Mutating a minibinder against phage resolvase

Target, phage resolvase: MKFVFELQKMPTTAQQKGVSYKNGSPVFYNRKGTQNYELQGALKKAAPKQPFPKGTPLILDVVFTYAIKQKKLWGEYKQTRPDLDNLMKNLQDYMTKFGYYADDSQIVVLCARKFYGDKNKIEIEITELDSSGS

Starting binder: MSKKELRKILIAFAKELEKEIKEEFKENVDLLIIIEENELKVYFPEKYKKLVMAIIKKMYRMFEKLIKYLNKHGASAKLVIISKYPAEIKR

Folding the sequences together gives this model.
């Protein structure tokens, strides 16, 4: 399965910790995450009605493309923040929530890459690992 | 299968993965492989732009054989491939 989401704004990975004071001592807590509601809405709308069968080993391959004006950078790796690890964690959380697969333990191969390009987009491919003719 | 046995298998696989990729592509391909529990995290330096997909596909084929073996023995693993600037990786 392949999905392409063109976005006005790419997701951020910043979950900022808030601080409050209890009896003069600092207490750290997670603030409400900065949510990319555009991405969440797109993921929910595109969610397949029949995900892969439970127990099927899956490959999740994701490409994040960040728009930049300098055409010479198009196709080049984006080596700056946001961190791919955090982007993928947040994306998998939403894909699990919206039922893109029966169980997130099915994802046995995860690949993530991040580029500059002409448009903000996220390209997602979910395939079976055993599909040699895919 | 015990967690200790699984870790030994994953370490052996990581060494074989590096060896096979260097032999097939005939280049000094620098991979950083970190094993955390049952996850193999492969960090992929940006300088291999044109070869990246071929290298990734090789890793998929090798991992498929490993995961079939592990599943038959009641174990599982995850391959995580991430393109990252090497200076940002903590060891």
């Amino acid at each position: 399965m392949k999905f392409v989401f063109e976005l006005q704004k790419m997701p951020t990975t910043a979950q900022q910790k808030g601080v409050s004071y209890k009896n003069g001592s600092p207490v750290f807590y997670n603030r409400k995450g900065t949510q990319n509601y555009e991405l969440q809405g797109a993921l929910k709308k595109a969610a397949p009605k029949q995900p892969f069968p439970k127990g099927t080993p899956l490959i999740l391959d994701v490409v994040f493309t960040y728009a930049i004006k300098q055409k010479k950078l198009w196709g080049e790796y984006k080596q700056t923040r946001p961190d791919l690890d955090n982007l993928m964690k947040n994306l998998q959380d939403y894909m699990t929530k919206f039922g893109y697969y029966a169980d997130d333990s099915q994802i046995v191969v995860l690949c993530a890459r991040k580029f500059y390009g002409d448009k903000n987009k996220i390209e997602i491919e979910i395939t079976e690992l055993d599909s040699s003719g895919s | 299968m015990s967690k200790k046995e699984l870790r030994k298998i994953l370490i052996a696989f990581a060494k074989e993965l590096e060896k096979e990729i260097k032999e097939e592509f005939k280049e000094n391909v620098d991979l950083l492989i970190i094993i955390e529990e049952n996850e193999l995290k492969v960090y992929f330096p940006e300088k291999y732009k044109k070869l990246v997909m071929a290298i990734i596909k090789k890793m998929y084929r090798m991992f498929e054989k490993l995961i079939k073996y592990l599943n038959k023995h009641g174990a599982s693993a995850k391959l995580v491939i991430i393109s990252k600037y090497p200076a940002e990786i903590k060891r």

Every structure and binding outcome here is computed by a model, and none has been measured.

Binder K68, in helix 2, forms a salt bridge with target D130. Is K to R at position 68 predicted to strengthen binding?

Result: No, predicted binding is weaker, and the parent sequence stays. Arginine keeps the charge, but the mutant has no reliable placement to explain the loss.

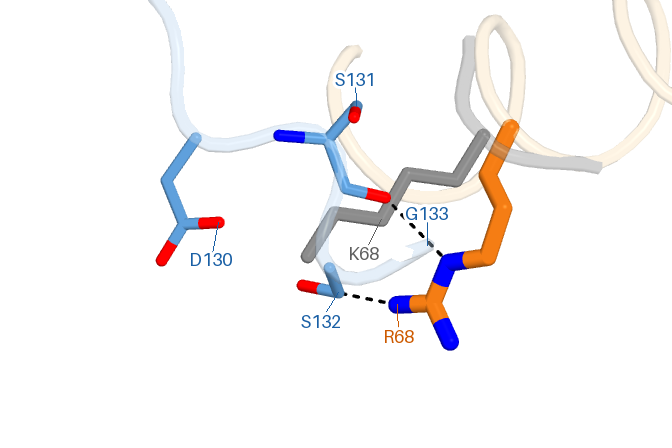
K to R at position 68 near target D130, with the old side chain gray, the new one orange and target residues blue. Throughout, dashed lines are the polar contacts of just the one model drawn; the discussion ignores those that don't recur across predictions.

What follows from Y to F at position 43, I to V at 56, E to L at 64 and I to L at 81? Binder Y43 grazes target D85, I56 and I81 contact target C111, and E64 meets target L129 and D130.

Result: Reduced predicted binding, so none is kept. The complex is uncertain, and no single mutation can be blamed.

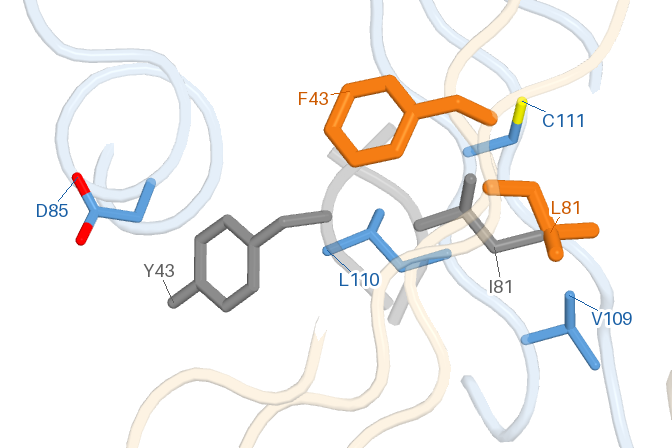
I to L at position 81 and Y to F at 43, with target D85 and V109 to C111.

Is Y to D at position 43, at the edge of target D85, a downgrade from the parent sequence?

Result: Yes, a predicted downgrade, and Y43 stays. The two acids may repel, though the mutant's placement is unreliable.

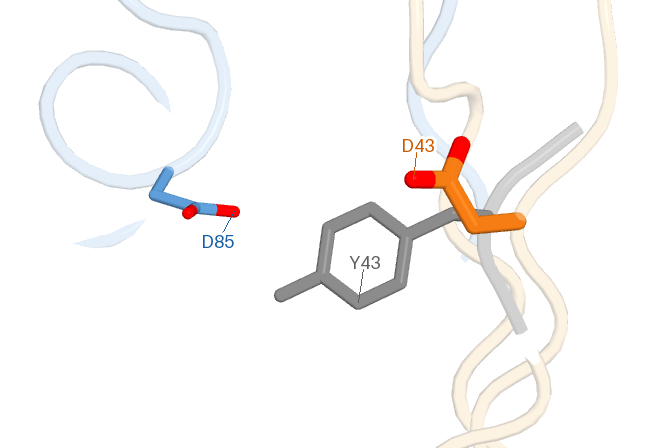
Y to D at position 43, overlaid on the parent's pose, with target D85.

Binder I67, in helix 2, only brushes target L129. Is I to Y at position 67 predicted to strengthen binding?

Result: Yes, predicted binding is far stronger, and this becomes the parent sequence. Y67 rests against target P57, V108 and L129, probably covering a hydrophobic patch that isoleucine hardly reaches.

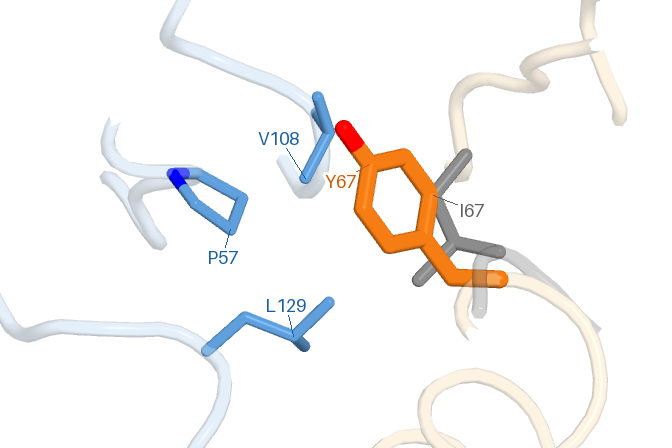
I to Y at position 67, with target P57, V108 and L129.

What comes of V to T at position 52, E to R at 64, Y to I at 67 and S to E at 83? Binder V52 and S83 lie by target Y77 and R113, while E64 and Y67 touch target L129.

Result: Greatly reduced predicted binding, with no dependable pose, so the set is dropped. Undoing the tyrosine gain probably contributes.

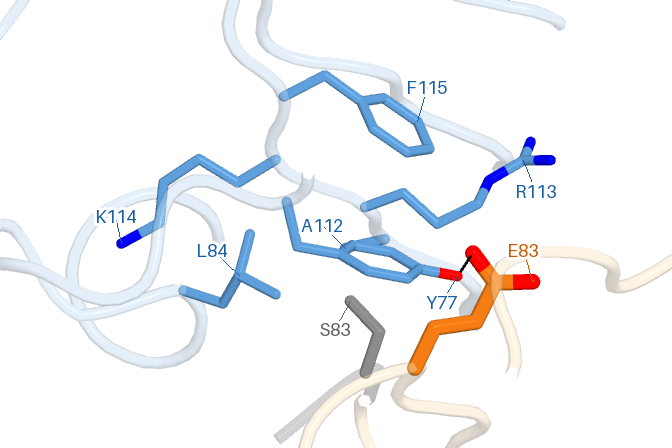
S to E at position 83, with target Y77, A112 and R113.

Is combining F to Y at position 44, E to Q at 46, Y to A at 67 and L to I at 79 a downgrade? Binder F44 and E46 adjoin target Y77, Y67 covers the hydrophobic patch, and L79 contacts target V109.

Result: Yes, a large predicted downgrade, and none is kept. The geometry is uncertain; losing Y67 is a plausible cause but is not isolated.

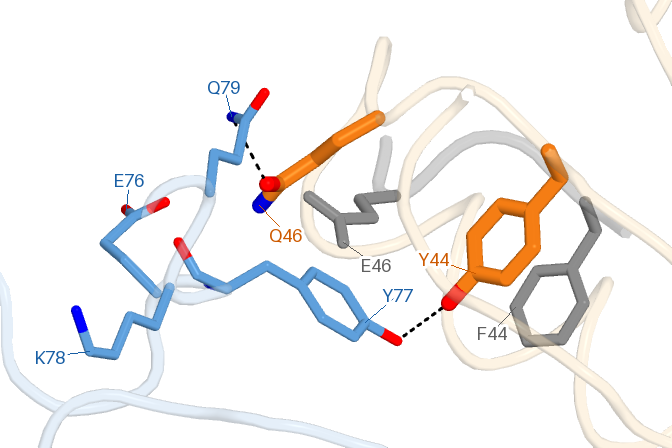
E to Q at position 46 and F to Y at 44, with target Y77 and Q79.

Binder Y60, in helix 2, lies against target I59 and V109. Is Y to F at position 60 predicted to strengthen binding?

Result: No, predicted binding is comparable, and Y60 stays. Phenylalanine keeps both contacts and adds target C111, suggesting the hydroxyl matters little here.

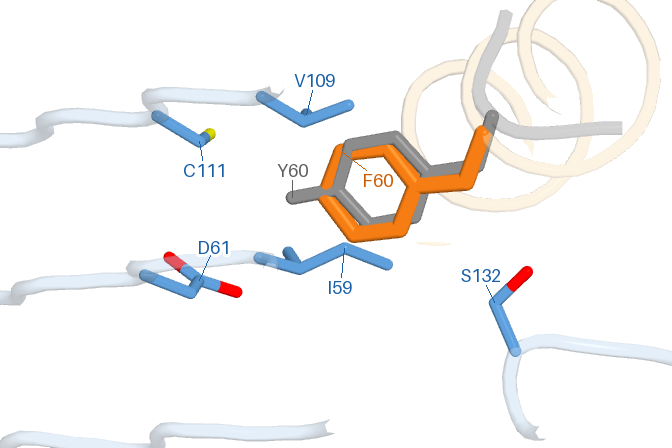
Y to F at position 60, with target I59, V109 and C111.

Binder K78, in strand 3, touches target I107 and V108. What does K to E at position 78 do?

Result: Predicted binding falls sharply, so K78 stays. No clear pose emerges, and the contacts do not explain the drop.

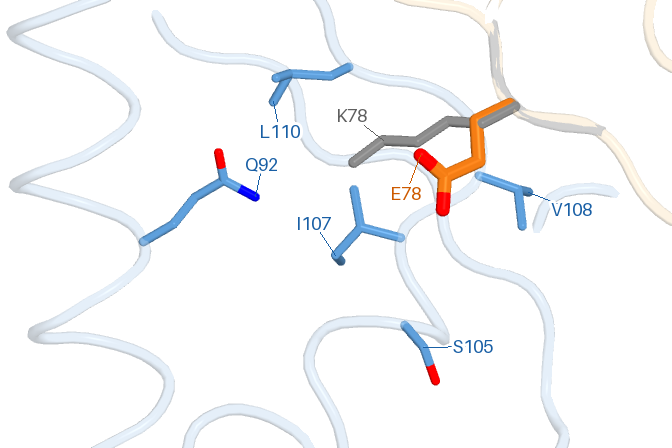
K to E at position 78, with target I107 and V108.

Binder loop residue V52 skims target Y77 and R113. Is V to S at position 52 a downgrade?

Result: No, a predicted upgrade, carried forward. S52 makes no lasting target contact, but binder F44 now meets target Y77 and binder K84 forms a salt bridge with target D85. Serine may let the loop settle differently.

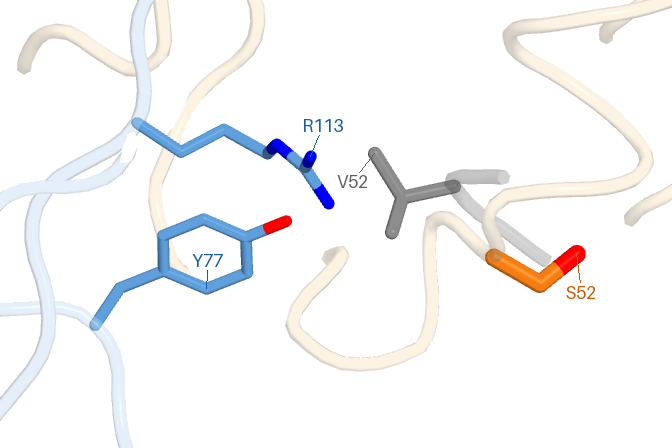
V to S at position 52, with target Y77 and R113.

Binder loop residue K49 forms a salt bridge with target E76. Is K to L at position 49 predicted to strengthen binding?

Result: No, predicted binding is weaker, and K49 stays. Leucine touches target Y77 and Q79 and hydrogen bonds to Y77 through its backbone, apparently too little to replace the charge pair.

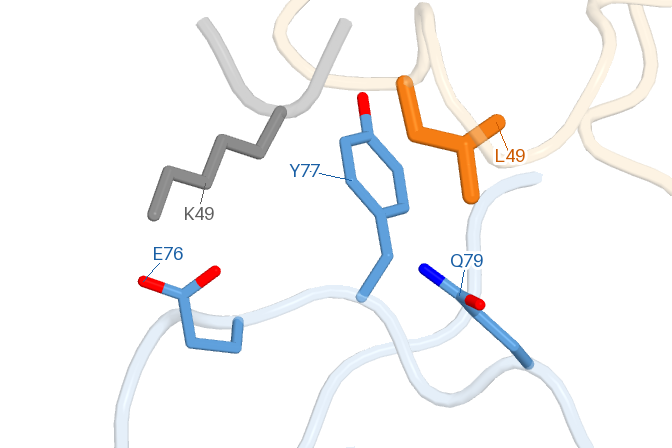
K to L at position 49, with target E76, Y77 and Q79.

Binder loop residue A77 lightly touches target V108. What is the consequence of A to L at position 77?

Result: Greatly reduced predicted binding, so A77 stays. Leucine makes the same faint contact, leaving the loss unexplained.

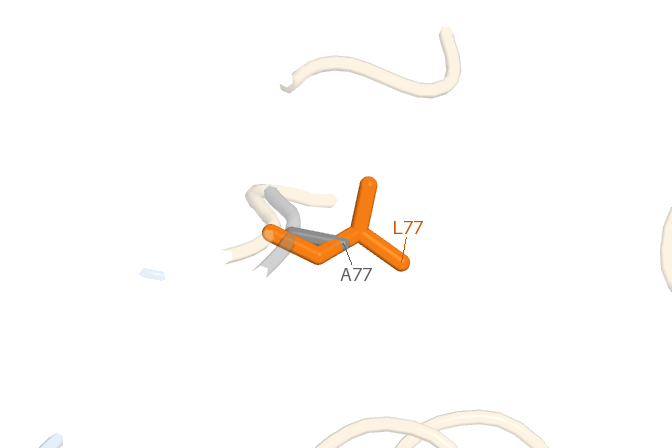
A to L at position 77, with no target residue near enough to draw.

Binder loop residue K84 forms salt bridges with target D83 and D85. Is K to E at position 84 a downgrade?

Result: No, a predicted upgrade, and E84 joins the parent sequence. Although close to the like-charged target D83, it pairs with target K114, touches target L84 and hydrogen bonds to that residue's backbone. Binder K90 takes over pairing with D83, so the rearranged charges may fit better overall.

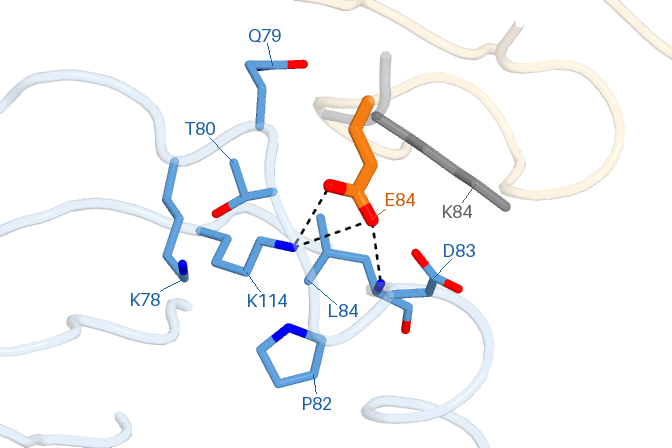
K to E at position 84, with target D83, L84 and K114.

Are Y to K at position 48, E to K at 64, I to Y at 82 and K to R at 90 together predicted to strengthen binding? Binder Y48 has no stable contact, E64 sits by target L129 and D130, I82 touches target L84, and K90 pairs with target D83.

Result: Yes, predicted binding is stronger, and all four are kept. K48 reaches target E76, K64 hydrogen bonds to the backbone of target D130, Y82 spreads over target L84, D85, L110 and A112, and R90 adds a bond to the backbone of target Q79. Less repulsion and broader packing may both help, but no mutation is tested alone.

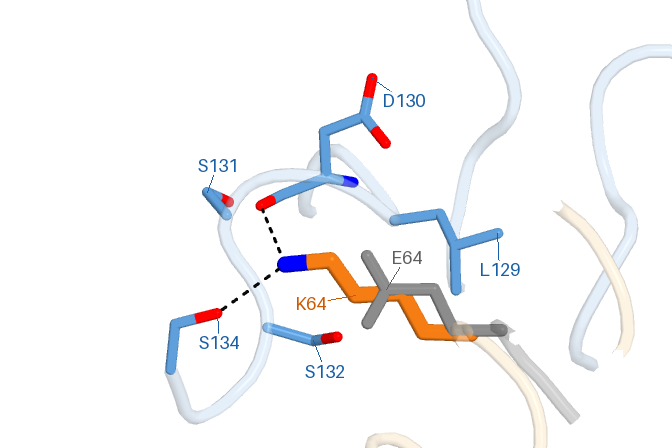
E to K at position 64, with target L129 and D130.

Binder S83, just past strand 3, touches target Y77 and R113 and hydrogen bonds with target Q79, A112 and K114. What does S to Y at position 83 do?

Result: It reduces predicted binding, so S83 stays. The bonds to Q79 and K114 vanish, as do contacts from binder F44, K47 and K48, suggesting that the ring crowds this site.

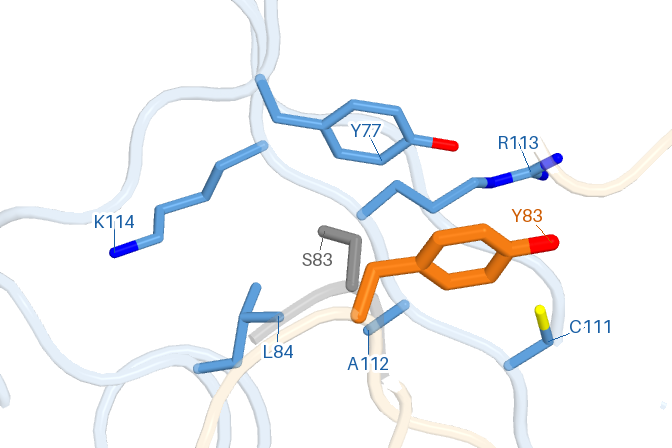
S to Y at position 83, with target Y77, R113 and K114.

Binder loop residue K48 leans on target E76. Is K to R at position 48 a downgrade?

Result: No, essentially a lateral move in predicted binding, and K48 stays. Arginine loses the contact, but binder K50 pairs with E76, perhaps compensating.

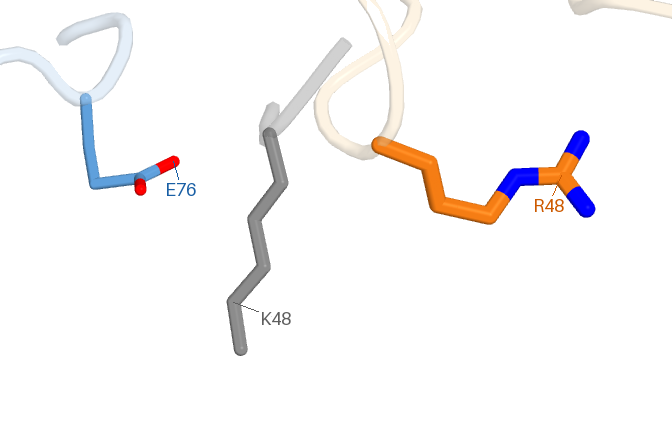
K to R at position 48, with target E76.

Binder Y60 now contacts target I59, V109 and C111 and hydrogen bonds to target D61. Is Y to L at position 60 predicted to strengthen binding?

Result: No, predicted binding is weaker, and Y60 stays. Leucine loses C111 and D61. Since phenylalanine is tolerated in an earlier parent, the missing ring is the likelier cause.

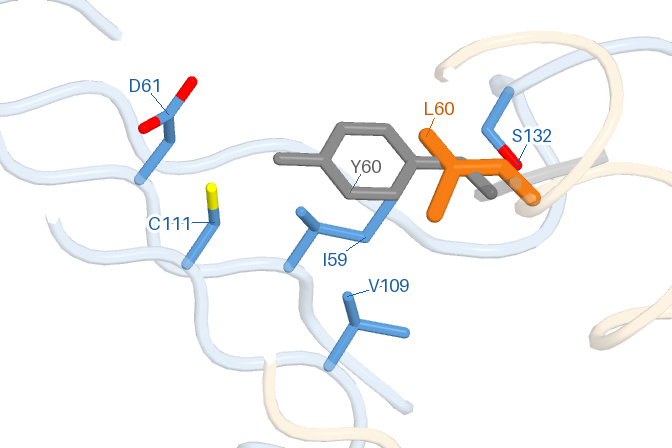
Y to L at position 60, with target I59, D61, V109 and C111.

Binder V80, in strand 3, sits against target L110. What follows from V to P at position 80?

Result: Greatly reduced predicted binding, so V80 stays. Proline still touches L110, but binder residues 44 to 46 lose contacts with target Y77 and Q79. Lacking a backbone NH, proline probably distorts the binder's sheet.

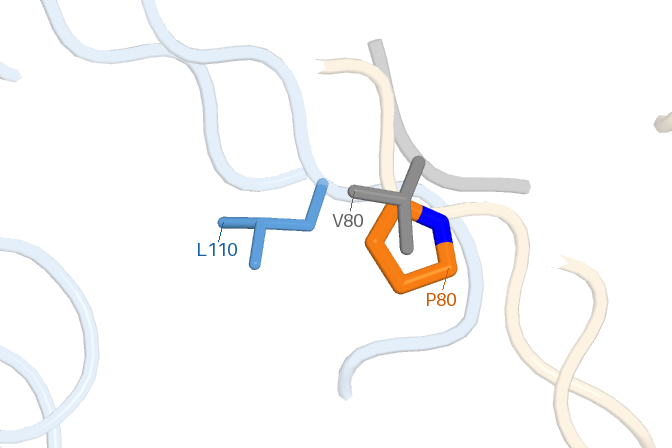
V to P at position 80, with target L110.

Binder F63, in helix 2, covers target V108 and V109. Is F to I at position 63 a downgrade?

Result: Yes, a predicted downgrade, and F63 stays. Isoleucine keeps only V109, probably being too short to span both.

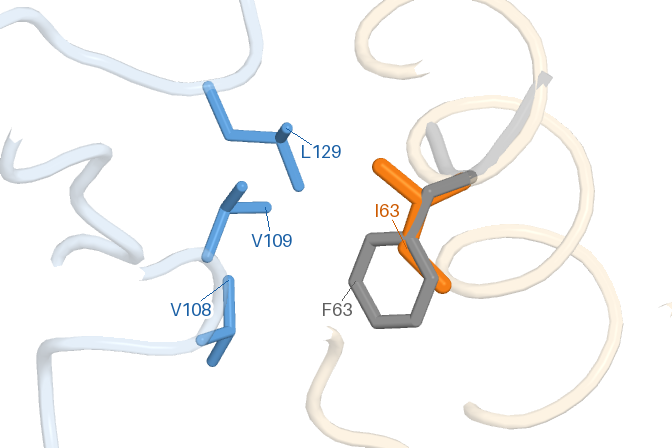
F to I at position 63, with target V108 and V109.

The best design carries K48, S52, K64, Y67, Y82, E84 and R90, and is predicted to bind far better than the start.

Final binder: MSKKELRKILIAFAKELEKEIKEEFKENVDLLIIIEENELKVYFPEKKKKLSMAIIKKMYRMFKKLYKYLNKHGASAKLVIYSEYPAEIRR

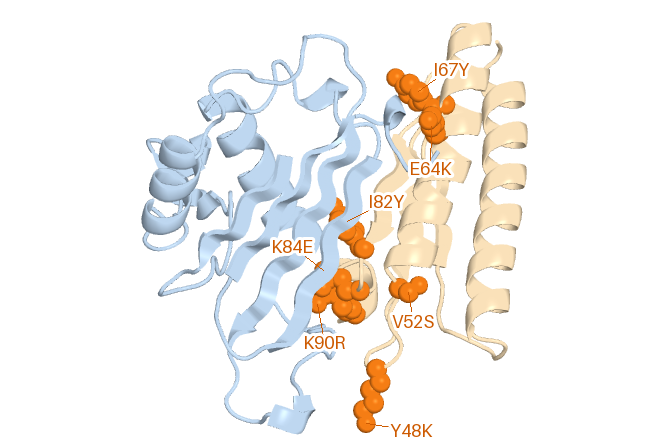
The final complex, with the target pale blue, the binder pale orange and mutated side chains as orange spheres.

The predictions favor a binder whose strand 3 pairs, through the backbones of L79, I81 and the adjoining S83, with target V108, L110 and A112. Beside it, they favor aromatic side chains at binder positions 60, 63 and 67 over target P57, I59, V108, V109 and L129, with Y67 giving the largest gain.

Around this core, they favor serine at binder positions 52 and 83, lysine at 49, 68 and 78, and glutamate at 84 facing target K114. Binder K48, K64, Y82 and R90 are supported only as a group. The predictions argue against proline at binder position 80, bulk at 77 or 83, acids at 43 or 78, and aliphatic replacements for the helix 2 rings.